Scientist: How does a small protein grip a surface that mixes acidic loops, which water solvates well, with greasy and aromatic side chains along its strands? That is the problem posed by this site on spermine/spermidine acetyltransferase from Betaproteobacteria.

The target sequence is: MKINPDQSPDLSIMLKPVSQENWVACAKLELLPEQANLLAPNTNIYSIAESKFEPHYQPRAICMADQVIGFLMYCPDVDLPDPGLYWLFRFMLGAEYQGKGYGALAIRLALAEMKLAGARRVITMHKPSNQIASRLYQRMGFCEVGYADDGDVELELVC

The starting minibinder, 63 residues long, is: MSAYFKEAGGTEADYRAIKAAYFSAHKAIYENGLEDDPKSRELLRAILRLYAYAKNGPFEFFV

Predicted starting complex, target first:
């Protein structure tokens, strides 16, 4: 069984800071209709706007070559007495890019960025019904560490 | 403070109170050597989740 050619990292995926050149493409990304109904309108637009008022927020365009295919946002925590704490709290791929393995690649890149910036712990959460998120985070090394009363699953990666 | 918390009716004073609650709980747990006690950890994480929402808004994940 050949392992290596099909296991090559997808070097065409990269994270870029959200910028004048790519923010409109980020804002135009569309979710599946059922996903859009679960969220407030203008999800990426809200996140980009928040990042202009929260300097610790790190918005990223997920790019395949020059094509924006998704958006994520993470931040260091600057309030708590826990140096190296990071939050991964926004992540989406455009509908036509979902279910193709790009999410795992993008999360891996985001984790690498956070580690280089000093992350020692990354916290994220997902709805309990989101089994795709559950499996993906566990593959990346996150462990479940608790449940909110509203049912959100809390996950932690120790770097 | 996130825009989502503000839209939900949260105020700056509410945000400060949530932060203070986390700091106080964190301090009390660690000063008393309770950081490994399961119930103390559960309580601290519950406050942390409220703080996370107030600070960052909802966690969104679509892949």
């Amino acid at each position: 069984m050949k392992i290596n050619p099909d296991q090559s990292p997808d070097l065409s995926i990269m994270l870029k800071p959200v910028s004048q050149e790519n923010w409109v493409a980020c804002a135009k990304l569309e979710l599946l209709p059922e996903q859009a109904n679960l969220l407030a309108p203008n999800t990426n637009i809200y996140s980009i706007a928040e990042s202009k008022f929260e300097p610790h927020y790190q918005p990223r365009a997920i790019c395949m070559a020059d094509q924006v295919i998704g958006f994520l946002m993470y931040c260091p925590d600057v309030d708590l007495p826990d140096p190296g704490l990071y939050w991964l709290f926004r992540f989406m791929l455009g509908a036509e890019y979902q279910g193709k393995g790009y999410g795992a690649l993008a999360i891996r890149l985001a984790l690498a960025e956070m580690k280089l910036a000093g992350a020692r712990r990354v916290i994220t959460m997902h709805k309990p019904s989101n089994q795709i998120a559950s499996r993906l985070y566990q593959r990346m090394g996150f462990c479940e560490v608790g449940y909110a009363d509203d049912g959100d699953v809390e996950l932690e990666l120790v770097c | 403070m996130s825009a989502y918390f503000k839209e939900a009716g949260g105020t700056e004073a509410d945000y400060r109170a949530i932060k203070a609650a986390y700091f106080s709980a964190h301090k009390a747990i660690y000063e008393n050597g309770l950081e490994d006690d399961p119930k103390s950890r559960e309580l601290l994480r519950a406050i942390l989740r409220l703080y996370a929402y107030a600070k960052n808004g909802p966690f969104e994940f679509f892949v």

Colleague: Every structure here is predicted, and every verdict on binding is computed from those modelled interfaces rather than measured.

Scientist: Binder Y51, in helix 3, hydrogen-bonds to the target's D77 and D79 and rests against its L80 and W87. Does the Y51W mutant lose affinity?

Colleague: No, it is predicted to gain a great deal, and becomes the best design so far. W51 keeps the bond to target D77 and lies against D79 and L80, while binder Y22 picks up target P81 and D82. The larger ring may settle the binder differently against this loop.

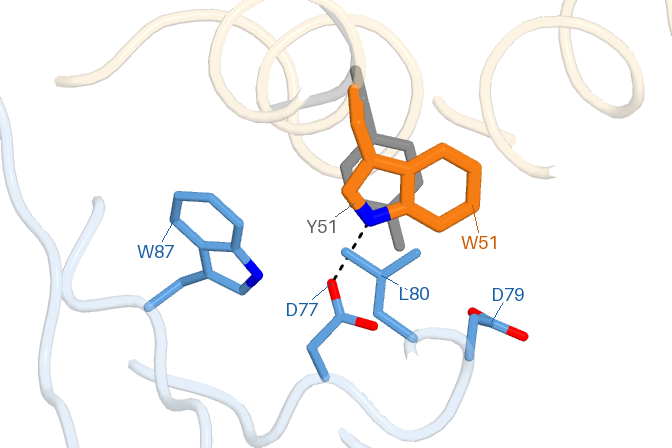
Y51W beside target D77, D79, L80 and W87, with the old side chain gray, the new one orange and target residues blue. These views use one predicted model apiece and draw its polar contacts as dashes; the description keeps to bonds found in a majority of the models.

Scientist: Binder F23, in helix 2, covers target D79, L80 and P81. If the binder carried F23L, would binding get stronger?

Colleague: No, predicted binding would stay about the same, so F23 stays. Leucine reaches only target P81, which suggests that the ring's wider coverage adds little.

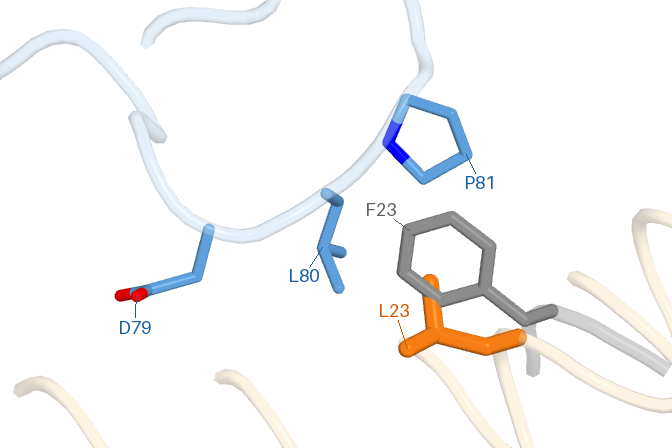
F23L with target D79, L80 and P81.

Scientist: In helix 2, binder H26 touches target P81 and hydrogen-bonds to D82. In helix 3, binder R45 meets target V145 and pairs with E156, though it sits near the positive R121. Label H26F/R45M as gain, loss or neutral.

Colleague: A large predicted loss. The mutant cannot be placed reliably on the target, so its contacts are unknown. Removing polar partners for the target's acids may be responsible, but the mutations cannot be separated.

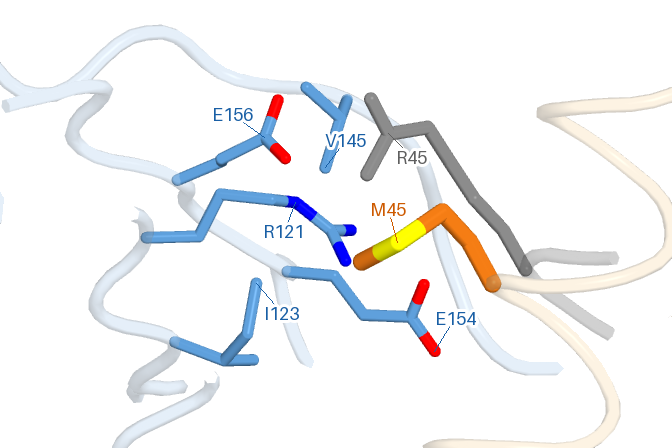
R45M with target R121, I123, V145, E154 and E156.

Scientist: F61, in the binder's strand, sits among target F91, I107, A133, L136 and Y137. Quick question: does F61V make it bind better?

Colleague: Yes, modelled binding goes up, and F61V is carried forward. Valine retains target F91, A133, Y137 and a backbone bond to N130, and adds H126. Its compact, branched shape favors strands and may fit here more easily.

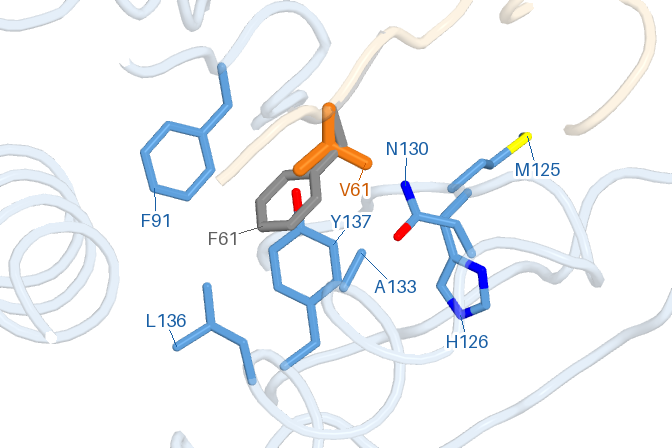
F61V with target F91, H126, N130, A133, L136 and Y137.

Scientist: Binder Y4, in helix 1, leans on target Y46, and binder F23 still covers target D79 through P81. Does Y4Q/F23H lose affinity?

Colleague: No, predicted affinity is preserved, and the best design so far is unchanged. Binder Q4 hydrogen-bonds to target N42, while binder H23 bonds to the backbone of target D79 and touches L80 and P81. The new polar contacts may simply offset what is given up.

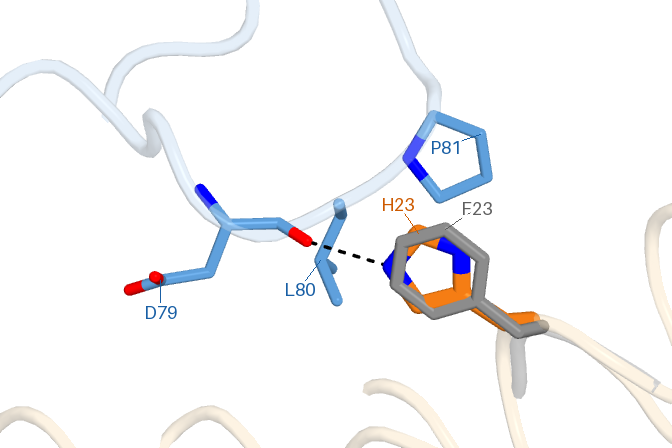
F23H with target D79, L80 and P81.

Scientist: Binder A52, in helix 3, sits against target W87. Would A52F strengthen binding?

Colleague: No, it is predicted to weaken sharply instead. Phenylalanine reaches target W87 and F89, but binder K19 loses its salt bridge to target D79, and binder Y22 leaves target P81. The added bulk probably shifts helices that alanine lets sit close.

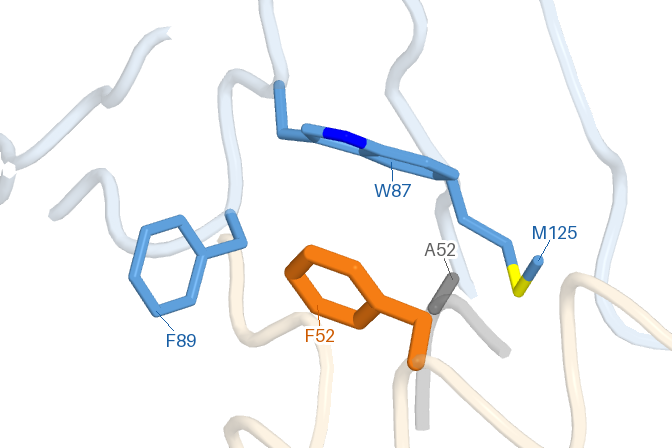
A52F with target W87, F89 and M125.

Scientist: F59, in the binder loop after helix 3, nestles among target W87, L88, F89, T124 and M125. Binder A52 also meets that W87. Is A52V/F59L a gain, a loss or neutral?

Colleague: A large computed loss, with no trustworthy bound arrangement to inspect. Valine may crowd the tryptophan, leucine may fill the aromatic ring's space poorly, or both.

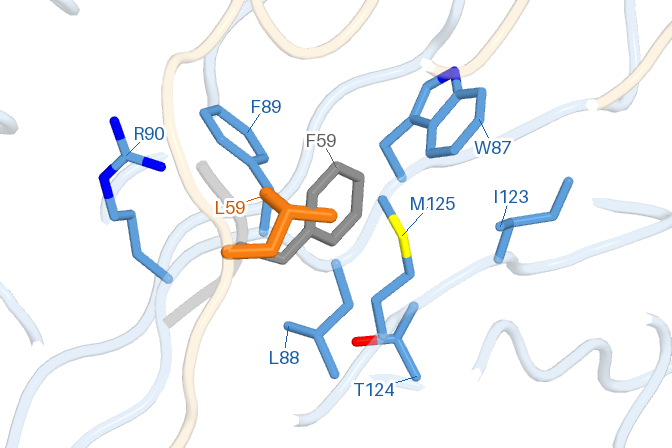
F59L with target W87, L88, F89, T124 and M125.

Scientist: Binder K19, in helix 2, forms a salt bridge with target D79. F62, in the binder's strand, touches target L31, Q35 and L39. Does K19I/F62A bind better?

Colleague: No, it is expected to bind worse. Isoleucine still touches target D79 but cannot pair with its charge. Alanine keeps the backbone bonds to target F91 and L93 and contacts L31 and L38. Binder H26 also loses its bond to target D82, so a looser hold on the acidic loop is plausible, though neither mutation is isolated.

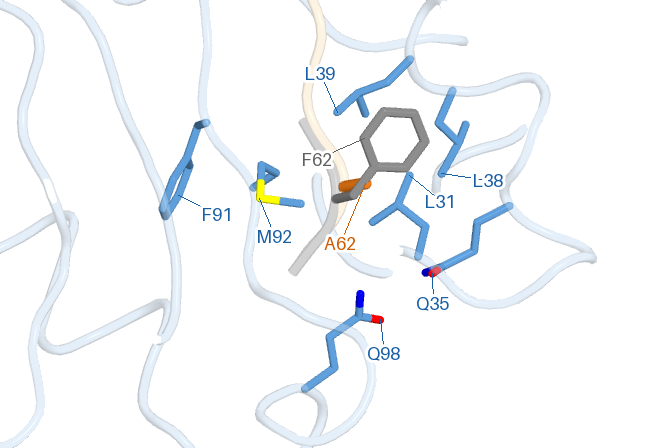
F62A with target L31, Q35, L38, L39 and F91.

Scientist: The binder's terminal V63 lies against target F91, L93 and L136. Does V63M cost affinity?

Colleague: No, computed affinity holds about level, and valine stays. Methionine trades target L93 for I132 and A133, while binder V61 loses target F91, H126 and A133. The neighboring side chains seem to compete for space.

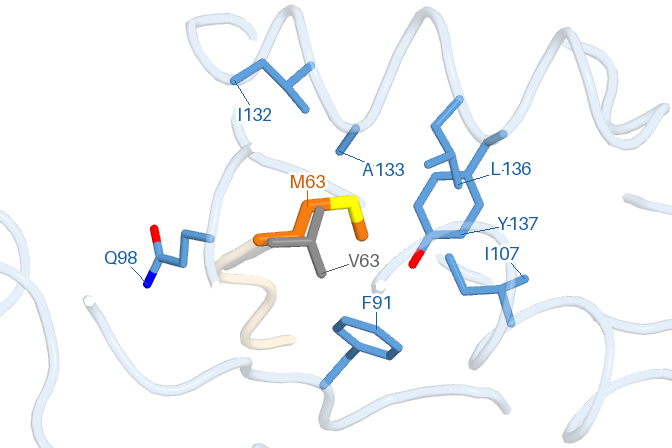
V63M with target F91, I132, A133 and L136.

Scientist: Binder Y4 rests on target Y46, and binder W51 bonds to target D77 while covering D79 and L80. With Y4R/W51Y, would binding get stronger?

Colleague: No, the prediction is that it would weaken. Arginine only grazes target Y46. Tyrosine bonds to target D77 and touches L80 and W87, while binder K55 loses its salt bridge to target D79. The earlier Y51W result makes the reversal a suspect, but Y4R may contribute.

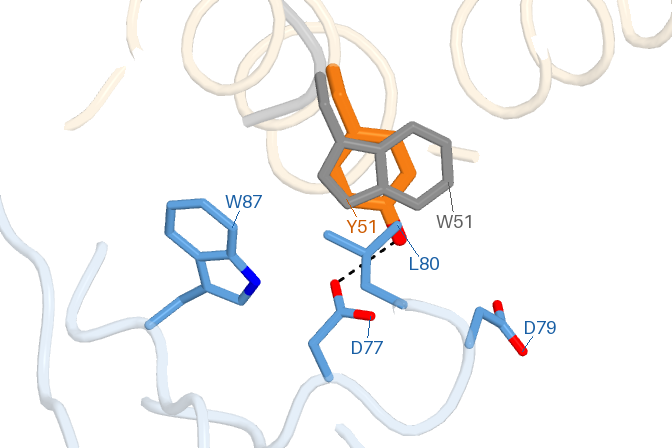
W51Y with target D77, D79, L80 and W87.

Scientist: Binder A3, in helix 1, just brushes target Y46. How would you label A3F: gain, loss or neutral?

Colleague: Neutral in the prediction, so it is not kept. Binder F3 makes a backbone hydrogen bond to target E50, but the ring apparently finds nothing useful to lie against.

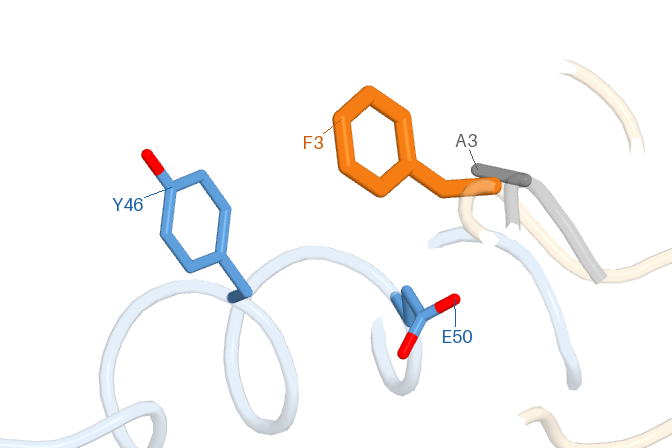
A3F with target Y46 and E50.

Scientist: P58, in the loop before the binder's strand, makes a backbone hydrogen bond to target R90. Does P58I improve binding?

Colleague: No, modelled binding stays about the same, and proline remains. Isoleucine makes the same bond, as one might expect of a contact that does not use the side chain.

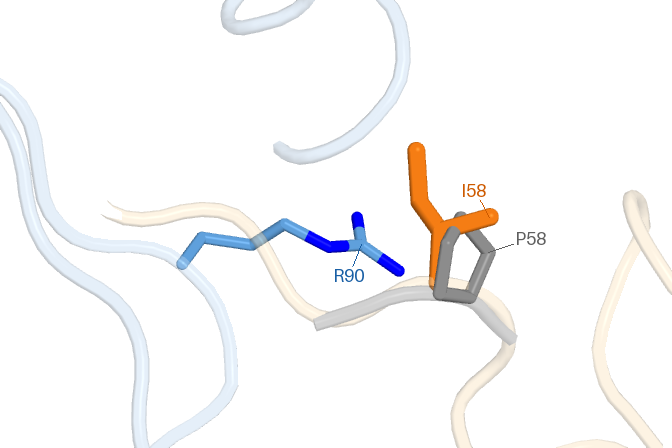
P58I with target R90.

Scientist: Back to binder H26, which sits on target P81 and bonds to D82. Does the H26R mutant lose affinity?

Colleague: Yes, predicted affinity is lost. Arginine hardly reaches target P81 and forms no salt bridge with D82. Binder Y22 also loses its contact with target P81 and its bond to D82. Histidine's size and bonding geometry appear to matter more here than positive charge.

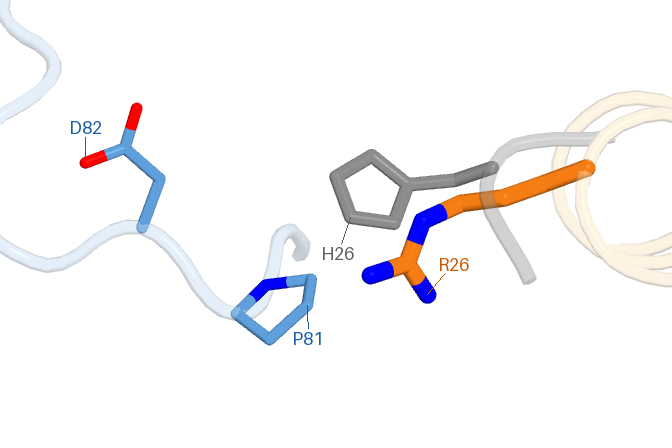
H26R with target P81 and D82.

Scientist: Binder N56, in helix 3, hydrogen-bonds to target Y57 and touches F89. Binder F62 meets target L31, Q35 and L39. If the binder carried N56F/F62E, would it bind more strongly?

Colleague: Yes, binding is predicted to strengthen, making this the best design so far. Binder F56 fits against target Y57, C75, W87 and F89. Binder E62 hydrogen-bonds to target Q35 and keeps the backbone pairing with F91 and L93. Burying a ring among aromatics could help, as could the new polar bond, so neither mutation gets sole credit from this comparison. Meanwhile, binder W51 loses its bond to target D77.

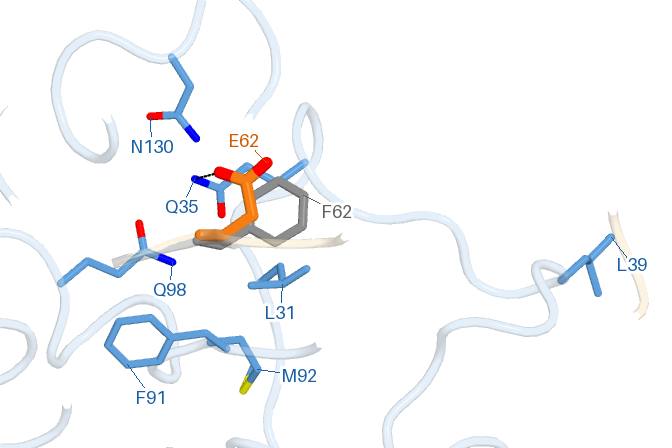
F62E with target L31, Q35, L39, F91 and M92.

Scientist: Binder W51 now just lies against target D79 and L80, and binder Y53, also in helix 3, has no consistent partner. Label W51Y/Y53K as gain, loss or neutral.

Colleague: A predicted gain, and both mutations are carried forward. Binder Y51 hydrogen-bonds to target D77 and D79 and regains W87, while binder K53 forms salt bridges with target D150 and D152. Engaging another acidic patch is a plausible reason, since tyrosine at binder position 51 fares worse in the earlier comparisons. Its surroundings have changed, though, so it may also help.

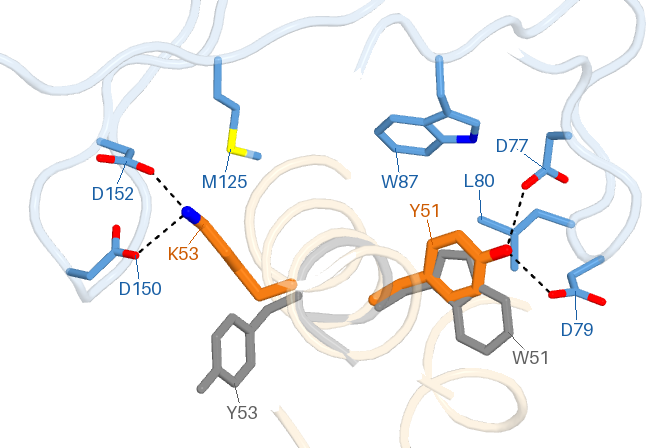
W51Y/Y53K with target D77, D79, L80, W87, D150 and D152.

Scientist: Binder A52 still abuts target W87, and the backbone of binder P58 now bonds to target N42 and R90. Quick question: does A52V/P58S bind better?

Colleague: No, it binds far worse in the prediction. Valine touches target W87 and M125, and serine keeps only the bond to R90. Binder K55 loses its salt bridge to target E54 and its contact with Y57. Crowding seems likely, because every mutant that enlarges binder A52 fares badly, although serine may share the blame.

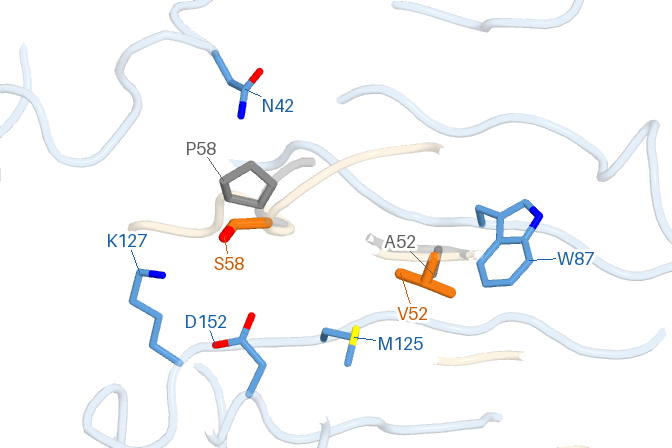
A52V/P58S with target N42, W87, M125, K127 and D152.

Scientist: Binder E62 touches target L31 and hydrogen-bonds to Q35. Does the E62F mutant lose affinity?

Colleague: No, affinity is expected to be preserved, and glutamate stays. The ring adds target L38, L39 and M92, but the bond to Q35 goes, and binder E60 loses its backbone pairing with target F89 and F91. These changes may cancel. The tie also suggests that N56F supplies most of the predicted gain in N56F/F62E.

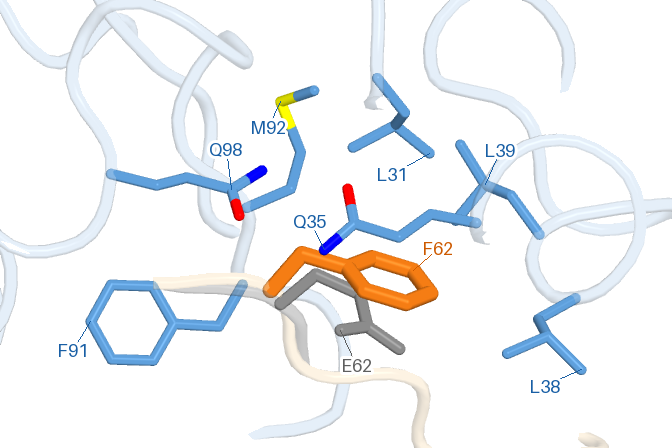
E62F with target L31, Q35, L38, L39, F91 and M92.

Scientist: Which design comes out best overall?

Colleague: The one carrying Y53K/N56F/F61V/F62E, with binder position 51 back at its starting tyrosine. It is predicted to bind far better than the starting design, and its interface is modelled with confidence.

Its sequence is: MSAYFKEAGGTEADYRAIKAAYFSAHKAIYENGLEDDPKSRELLRAILRLYAKAKFGPFEVEV

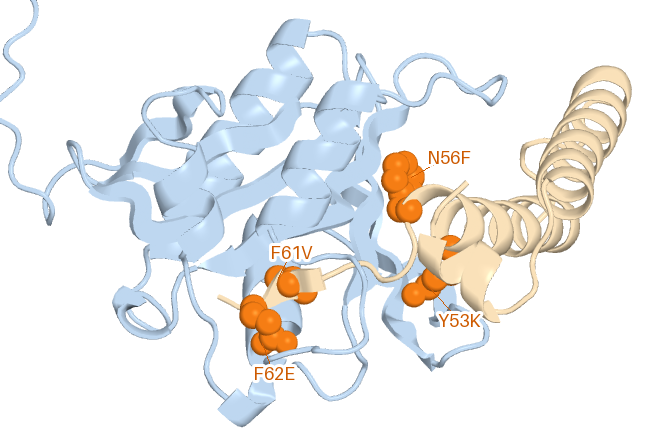
The whole final complex, with the target pale blue, the binder pale orange and the side chains that differ from the start as orange spheres.

Scientist: So what does this target want from a binder?

Colleague: The predictions favor a close nonpolar fit around target W87 and F89, with aromatic rings at binder positions 56 and 59 and a small alanine at 52. The case for binder F59 rests on its contacts and a paired mutation. The binder's strand pairs through its backbone with target F89, F91 and L93. Along that binder strand, valine is favored over phenylalanine at 61, while glutamate and phenylalanine do about equally well at 62.

Around this core, the predictions favor well-placed polar partners for the target's acids: binder H26 for target D82, binder K53 for target D150 and D152, and probably binder K19 and R45 near target D79 and E156, respectively. Binder position 51 suits an aromatic residue that can donate a hydrogen bond, with the choice of tryptophan or tyrosine possibly depending on its neighbors. Binder positions 3, 23, 58 and 63 tolerate the single mutations tried, without benefit.

The predictions argue against enlarging binder A52, stripping polar groups from the rim, or assuming that arginine will help merely because an acid is nearby.